Biochemist: The target is an unannotated bacterial protein, possibly a single domain of it, and the binder is an antibody Fv, numbered sequentially along each chain.

Target: MSTTPVIAVNDIGSAEDFLAAIEGTIRNFNDGDLVTGTIVQVGREEVLVDIGYKTEGVIPSRELSIRHDVDPHEIVKVGESIEALVLQKEDKEGRLILSKKRAQYERAWRDIEGK

Starting design: VH: QVELVQSGAEVKKPGESLKISCKGSGYTYTNYRFGWVRQAPGKGLEWMGIILLDGSVTRYSPSFQGQVTISADKSISTAYLQWSSLKASDTAMYYCATIIPGQPTFEYWGQGTLVTVSS VL: DIALTQPASVSGSPGQSITISCTGTSSDIDDYQAISWYQQHPGKAPKLMIYDIDERPSGVSNRFSGSKSGNTASLTISGLQAEDEADYYCSSFILSRRIIVFGGGTKLTVL

A model of the two together, with the target as the first chain:
Amino acid sequence: MSTTPVIAVNDIGSAEDFLAAIEGTIRNFNDGDLVTGTIVQVGREEVLVDIGYKTEGVIPSRELSIRHDVDPHEIVKVGESIEALVLQKEDKEGRLILSKKRAQYERAWRDIEGK
Amino acid sequence: QVELVQSGAEVKKPGESLKISCKGSGYTYTNYRFGWVRQAPGKGLEWMGIILLDGSVTRYSPSFQGQVTISADKSISTAYLQWSSLKASDTAMYYCATIIPGQPTFEYWGQGTLVTVSS
Amino acid sequence: DIALTQPASVSGSPGQSITISCTGTSSDIDDYQAISWYQQHPGKAPKLMIYDIDERPSGVSNRFSGSKSGNTASLTISGLQAEDEADYYCSSFILSRRIIVFGGGTKLTVL
């Protein structure tokens, strides 16, 4: 009986917990954040990712890999868990734009500190 | 529109301490990334290091590790570059710049702070 | 010991196209990530002209274009104009070292 992003009420012990749960299902990230998601569709020009948000994330093919001109089907597959960087939470068309490539740069940038 | 305003020019003597600042405004991100870049008179650009505005990540160029301290105060959207003991060779223009999230590229630049260290 | 090598100077006449090269010393082409180019006029802060090899920021003329082949990146300026006279720096994120490196700079003279 797991619900969508709305957290099950029977897991909530206080008003503070309830409000945090509700807010968590609506807004847990901003532009520039690293997020984790599951590949739900692989296309030639883009890949769709479910990160637990109301909108699926879109990764353009250019943003999938540090390698140039690679077919998305050779890099990722449906059901795979990946880390991505939020480029734009809502573009002009309401899309959530993500980047796997830039997540790799960001993780490399931070490795000394974070482990 | 993002704007970076740096503190004014400094004239110092060797051995003195110094802290210069870079204040940002116009952010579209909650945790902005700042970089510091040095340019000695008549010379090229040198990357010194970066910091996230909340201070959670600080990374130095190997050439500047231990030579300077980079810090930030998120409450006033300001990044800092400081020396505990200046040398004449620290004479240079110091730029701050924003870094595109997830892209190690300098996007918006401050006007520069000229630091002159002489006896 | 990773460096980005640029020619010290290049020149061209108004209306011509010129190319400035930026060559890495490492043969590992995957090291040279996030290639960018900066223009710096005398006494001014640098300005981002090209990022991620060939992307142009808003407000930068389409006369500026970038490319990369192997360990060499190139900035091409078509239809050269007097105001293009400046110093140009390439920069790269070096993946294996997790550092940012600038090239030595190229002075472009418009004759």

How does this design sit?

Structural biologist: All the structures and binding effects here are computed, not measured. The Fv gathers around a helix bearing target Y105 and W109. VH P104 and VL F93 lie against both rings, while VH I50 and VL I100 also meet target W109. Salt bridges flank this patch, including VH R33 to target E106 and VL D52 to target R62 and K101.

Biochemist: What happens with VH P101K and VL Q33Y together?

Structural biologist: The pair is computed to be favorable and becomes the running best. The proline only grazes the target, whereas lysine rests against target G32 and L85, hydrogen-bonds to the backbone of target L87, and bonds to target R102 through its own backbone. VL Y33 keeps glutamine's packing against target I66 and Y105. Glutamine's hydrogen bond to the latter goes, but the VL A34 backbone supplies one. This mutant alone cannot apportion the credit.

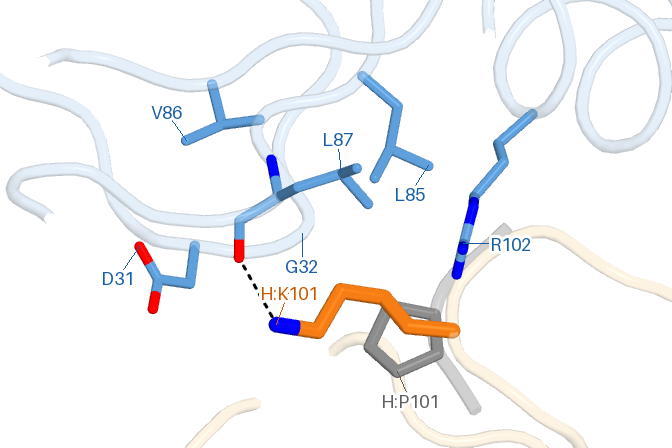
VH P101K near target G32, L85, L87 and R102, with the old side chain gray, the new one orange and target residues blue. In every panel, a dashed line is a polar contact in that particular model; the description keeps to bonds found in a majority of the models.

Biochemist: And VH R59V with VH K101V?

Structural biologist: That is computed to be about neutral, so the running best stands. VH V59 keeps target W109 but lets go of target I112. VH V101 loses the bond to target L87, yet retains the packing against target L85 and the backbone bond to target R102. Lysine's charge therefore seems dispensable in this setting.

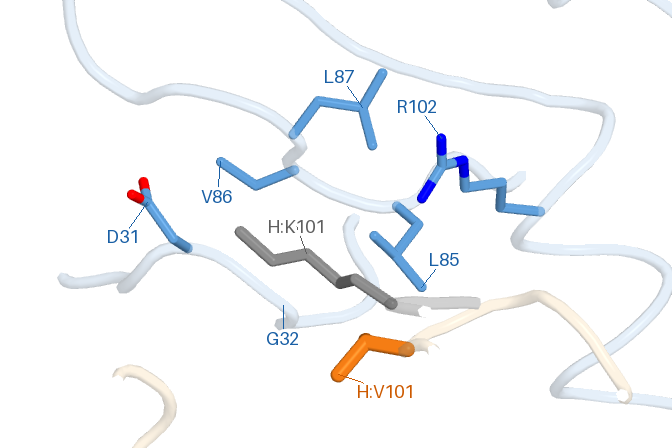
VH K101V beside target G32, L85, L87 and R102.

Biochemist: Suppose VH R59V comes with VL F93I instead?

Structural biologist: This mutant is expected to hurt badly. In the running best, VL F93 touches target Y105, A108 and W109, but the mutant cannot be placed reliably, so its contacts are unknown. Since VH R59V is tolerated in the previous pair, I suspect the lost aromatic ring, though that edit is not isolated.

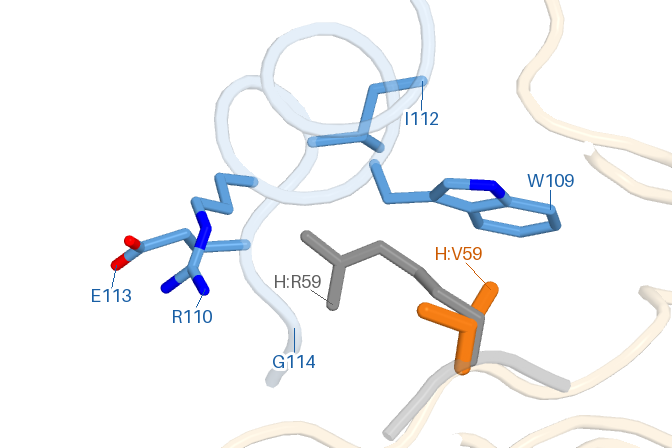
VH R59V, laid onto the earlier design's pose, near target W109 and I112.

Biochemist: What about VH N31K plus VH Q103L?

Structural biologist: Together they are expected to help, and both join the running best. VH N31 hardly reaches target G32, while the longer, positive lysine forms a salt bridge with target D33. VH L103 gives up glutamine's hydrogen bond to target K101 but stays against target R102 and Y105. Leucine plausibly suits the arginine's hydrocarbon stem and the tyrosine's ring, although either edit could supply the gain.

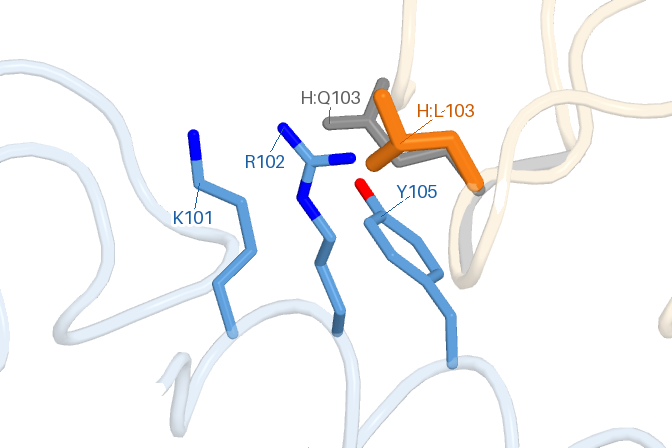
VH Q103L with target K101, R102 and Y105.

Biochemist: How does VH K101P do by itself?

Structural biologist: It is computed to be strongly unfavorable, so lysine stays. Here lysine has a salt bridge to target D31, packing against target G32, L85 and L87, and both of its hydrogen bonds. Proline leaves only glancing contacts. Given the tolerance for valine, lost packing or proline's constrained backbone is a likelier cause than lost charge.

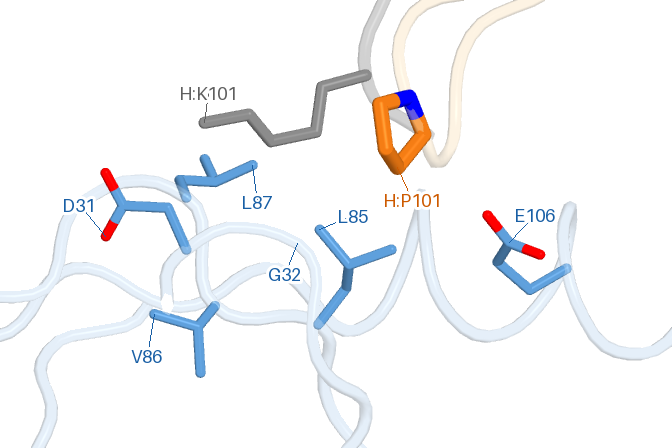
VH K101P among target D31, G32, L85 and L87.

Biochemist: And if VH R33W accompanies VH K101P?

Structural biologist: The combination is expected to hurt, and neither edit is kept. Tryptophan replaces the salt bridge to target E106 with a hydrogen bond, lies against target W109 and R110, and removes a positive charge near the latter. Proline retains only the backbone bond to target R102. The penalty is smaller than with proline alone, so tryptophan may compensate in part.

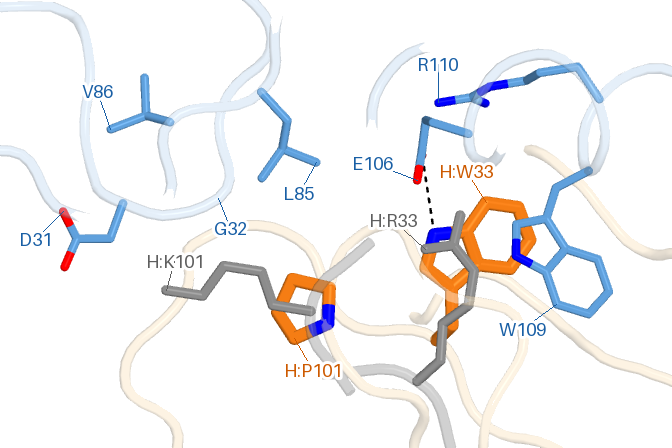
VH K101P and VH R33W with target D31, L85, E106, W109 and R110.

Biochemist: What does VL R98Y do?

Structural biologist: It is computed to be very unfavorable against the running best. Both side chains touch target A108, but only arginine hydrogen-bonds to its backbone. Farther away, VH K31 loses its salt bridge and VH Y29 comes off target D31 and G32, suggesting that the change spreads across the interface.

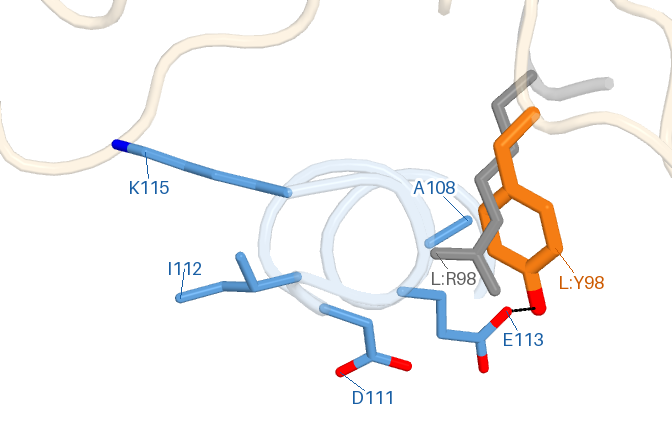
VL R98Y near target A108, D111 and I112.

Biochemist: How about VL D52N?

Structural biologist: That edit is expected to hurt greatly, and aspartate remains. Its salt bridge to target K101 becomes an ordinary hydrogen bond, and VL E55 ends up near the similarly charged target E63. New contacts elsewhere apparently cannot compensate. Because asparagine is almost the same size, the negative charge seems to be what matters.

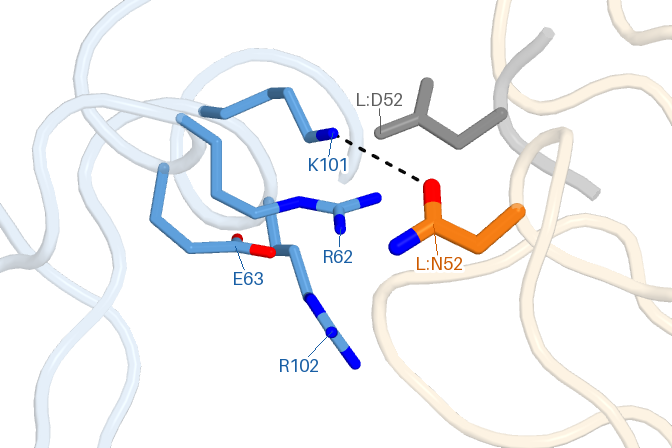
VL D52N beside target R62, E63 and K101.

Biochemist: What comes of VH G102K with VL R98F?

Structural biologist: The pair is computed to be highly unfavorable and is set aside. No dependable pose emerges, so I can reason only from the old contacts. VH G102 skims target L85, R102, Y105 and E106, where lysine may not fit, and phenylalanine cannot reproduce arginine's hydrogen bond to target A108. Either edit could be responsible.

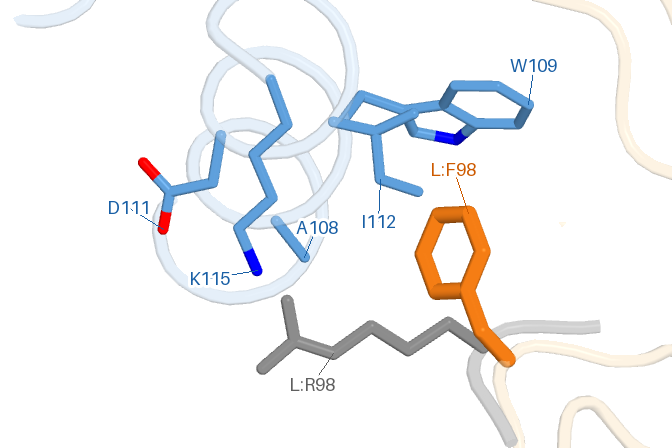
VL R98F with target A108, W109, D111 and I112.

Biochemist: And VH G102L with VH L103P?

Structural biologist: These are expected to hurt severely, leaving the running best unchanged. Again, the mutant's placement is too uncertain to read contacts from. Leucine adds bulk where glycine has none, while proline constrains the loop and replaces the side chain lying against target R102 and Y105. Their effects cannot be separated.

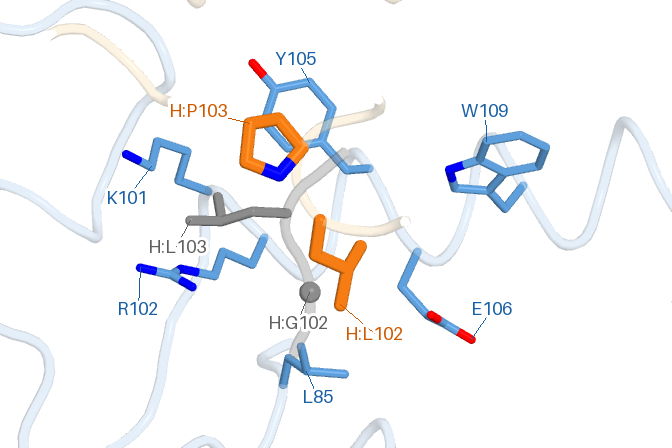
VH G102L and VH L103P near target L85, R102, Y105 and E106.

Biochemist: Where does VL R98M fall?

Structural biologist: It is computed to be unfavorable, though less so than tyrosine, and arginine stays. Methionine still touches target A108 but lacks the hydrogen bond to its backbone. A flexible chain may imitate arginine's stem better than a ring does, without replacing its charged, hydrogen-bonding tip.

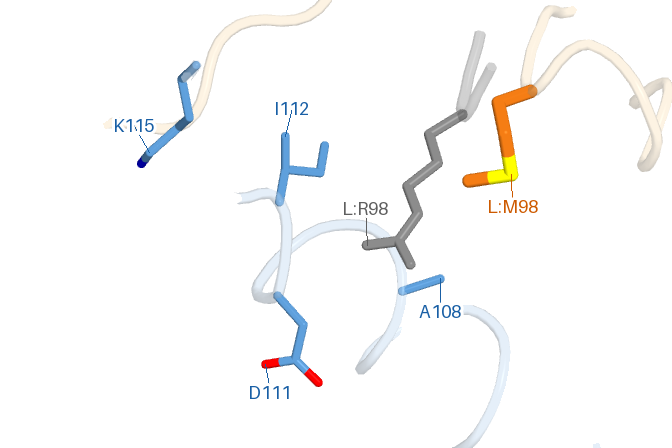
VL R98M beside target A108, D111 and I112.

Biochemist: What about VH R59I?

Structural biologist: It is expected to make little difference and is not carried forward. Like valine, isoleucine holds on to target W109 and loses target I112, while VH W47 also slips off target W109. Those lost contacts appear to contribute little.

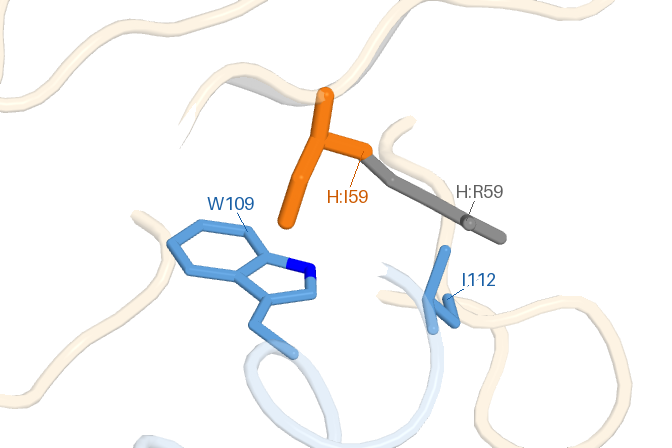
VH R59I with target W109 and I112.

Biochemist: And VL Y33Q on its own?

Structural biologist: Going back to glutamine is expected to hurt, so tyrosine is retained. Glutamine still meets target I66 and Y105 and regains its hydrogen bond to the latter, but the VL A34 backbone loses its own. The ring may fill this space better and help position the neighboring backbone.

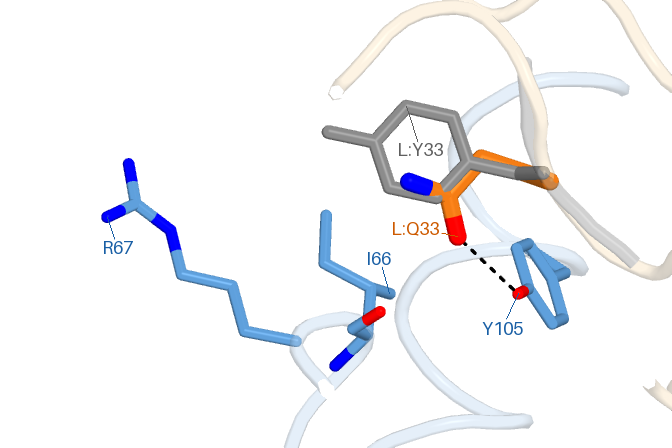
VL Y33Q near target I66, R67 and Y105.

Biochemist: How does VL I53Y compare?

Structural biologist: It is computed to be roughly level with the running best, which keeps isoleucine. VL I53 leans on target H68, whereas tyrosine merely brushes target I66, H68 and Y105. Close packing here seems to matter little.

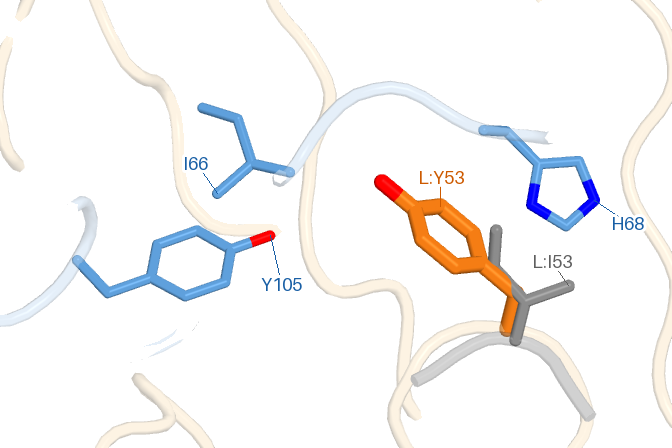
VL I53Y beside target I66, H68 and Y105.

Biochemist: What happens with VH L103N?

Structural biologist: Asparagine is computed to be unfavorable, and leucine stays. Packing against target R102 and Y105 dwindles to a faint touch on the tyrosine, and the bridge from VH K31 to target D33 disappears. A small polar side chain probably covers this surface poorly, since both leucine and the longer glutamine reach it.

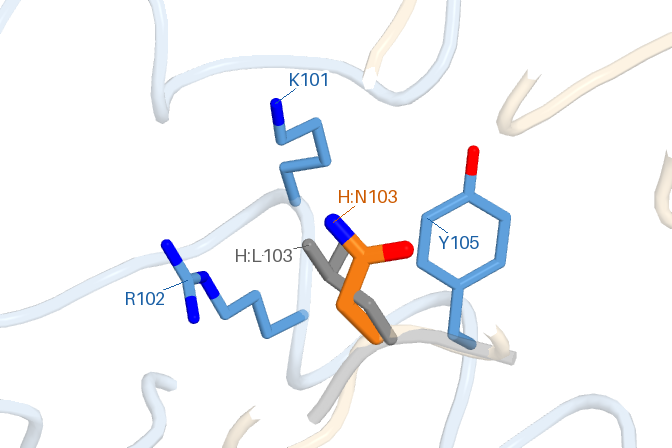
VH L103N with target K101, R102 and Y105.

Biochemist: And VH I99L?

Structural biologist: This edit is expected to help and enters the running best. Neither isoleucine nor leucine makes a lasting contact with the target, so the contacts do not explain the gain. An effect on the shape of CDR-H3 is possible, but that is conjecture.

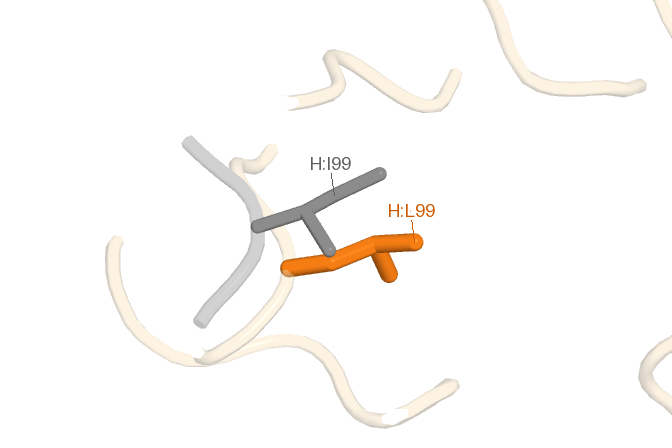
VH I99L, with no target residue near enough to be drawn.

Biochemist: What about VH K101Y with VL F93L?

Structural biologist: That mutant is computed to be strongly unfavorable and is not kept. VH Y101 lies against target D31 and G32 and preserves the backbone bond to target R102, but loses the salt bridge and the hold on target L85 and L87. VL L93 keeps target Y105 while losing target A108 and W109. Both mutants lacking VL F93 fare very poorly, which points to its ring, although each carries a second edit.

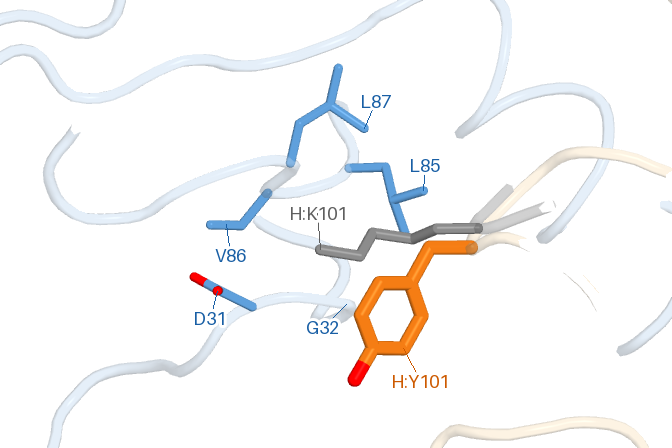
VH K101Y among target D31, G32, L85 and L87.

Biochemist: Which design ranks highest overall?

Structural biologist: The one carrying VH N31K, VH I99L, VH P101K, VH Q103L and VL Q33Y. It is computed to be far more favorable than the start, and its interface is modelled with confidence.

Its sequence is: VH: QVELVQSGAEVKKPGESLKISCKGSGYTYTKYRFGWVRQAPGKGLEWMGIILLDGSVTRYSPSFQGQVTISADKSISTAYLQWSSLKASDTAMYYCATLIKGLPTFEYWGQGTLVTVSS VL: DIALTQPASVSGSPGQSITISCTGTSSDIDDYYAISWYQQHPGKAPKLMIYDIDERPSGVSNRFSGSKSGNTASLTISGLQAEDEADYYCSSFILSRRIIVFGGGTKLTVL

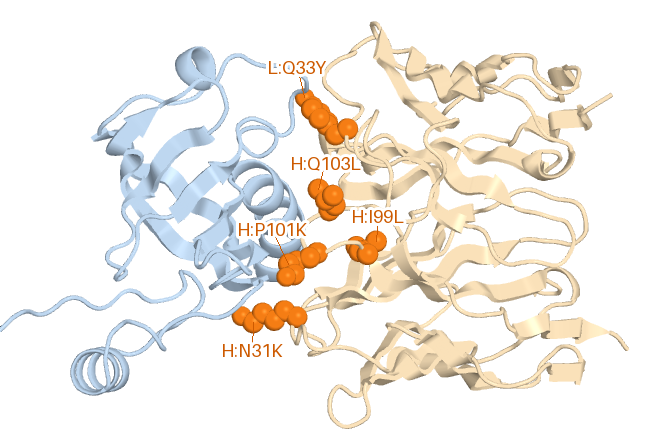
The whole final complex, with the target pale blue, the binder pale orange and side chains that differ from the start as orange spheres.

Biochemist: So what does this target want from a binder?

Structural biologist: The predictions favor aromatic and nonpolar cover over target Y105 and W109: rings at VL 33 and probably VL 93, and leucine at VH 103, alongside VH P104. Around that core, they favor a negative charge at VL 52 facing target K101, and arginine at VL 98 reaching the backbone of target A108. VH 101 seems to need a side chain that packs against target L85, as lysine and valine do. Lysine at VH 31 complements target D33, though its separate contribution is unknown, and leucine is preferred at VH 99.

VH 59 and VL 53 tolerate the replacements tried. The predictions argue against proline at VH 101, asparagine at VH 103, neutralizing VL D52 or giving up VL R98. Less certainly, because those edits come in pairs, they also discourage bulk at VH G102 and an aliphatic replacement for VL F93.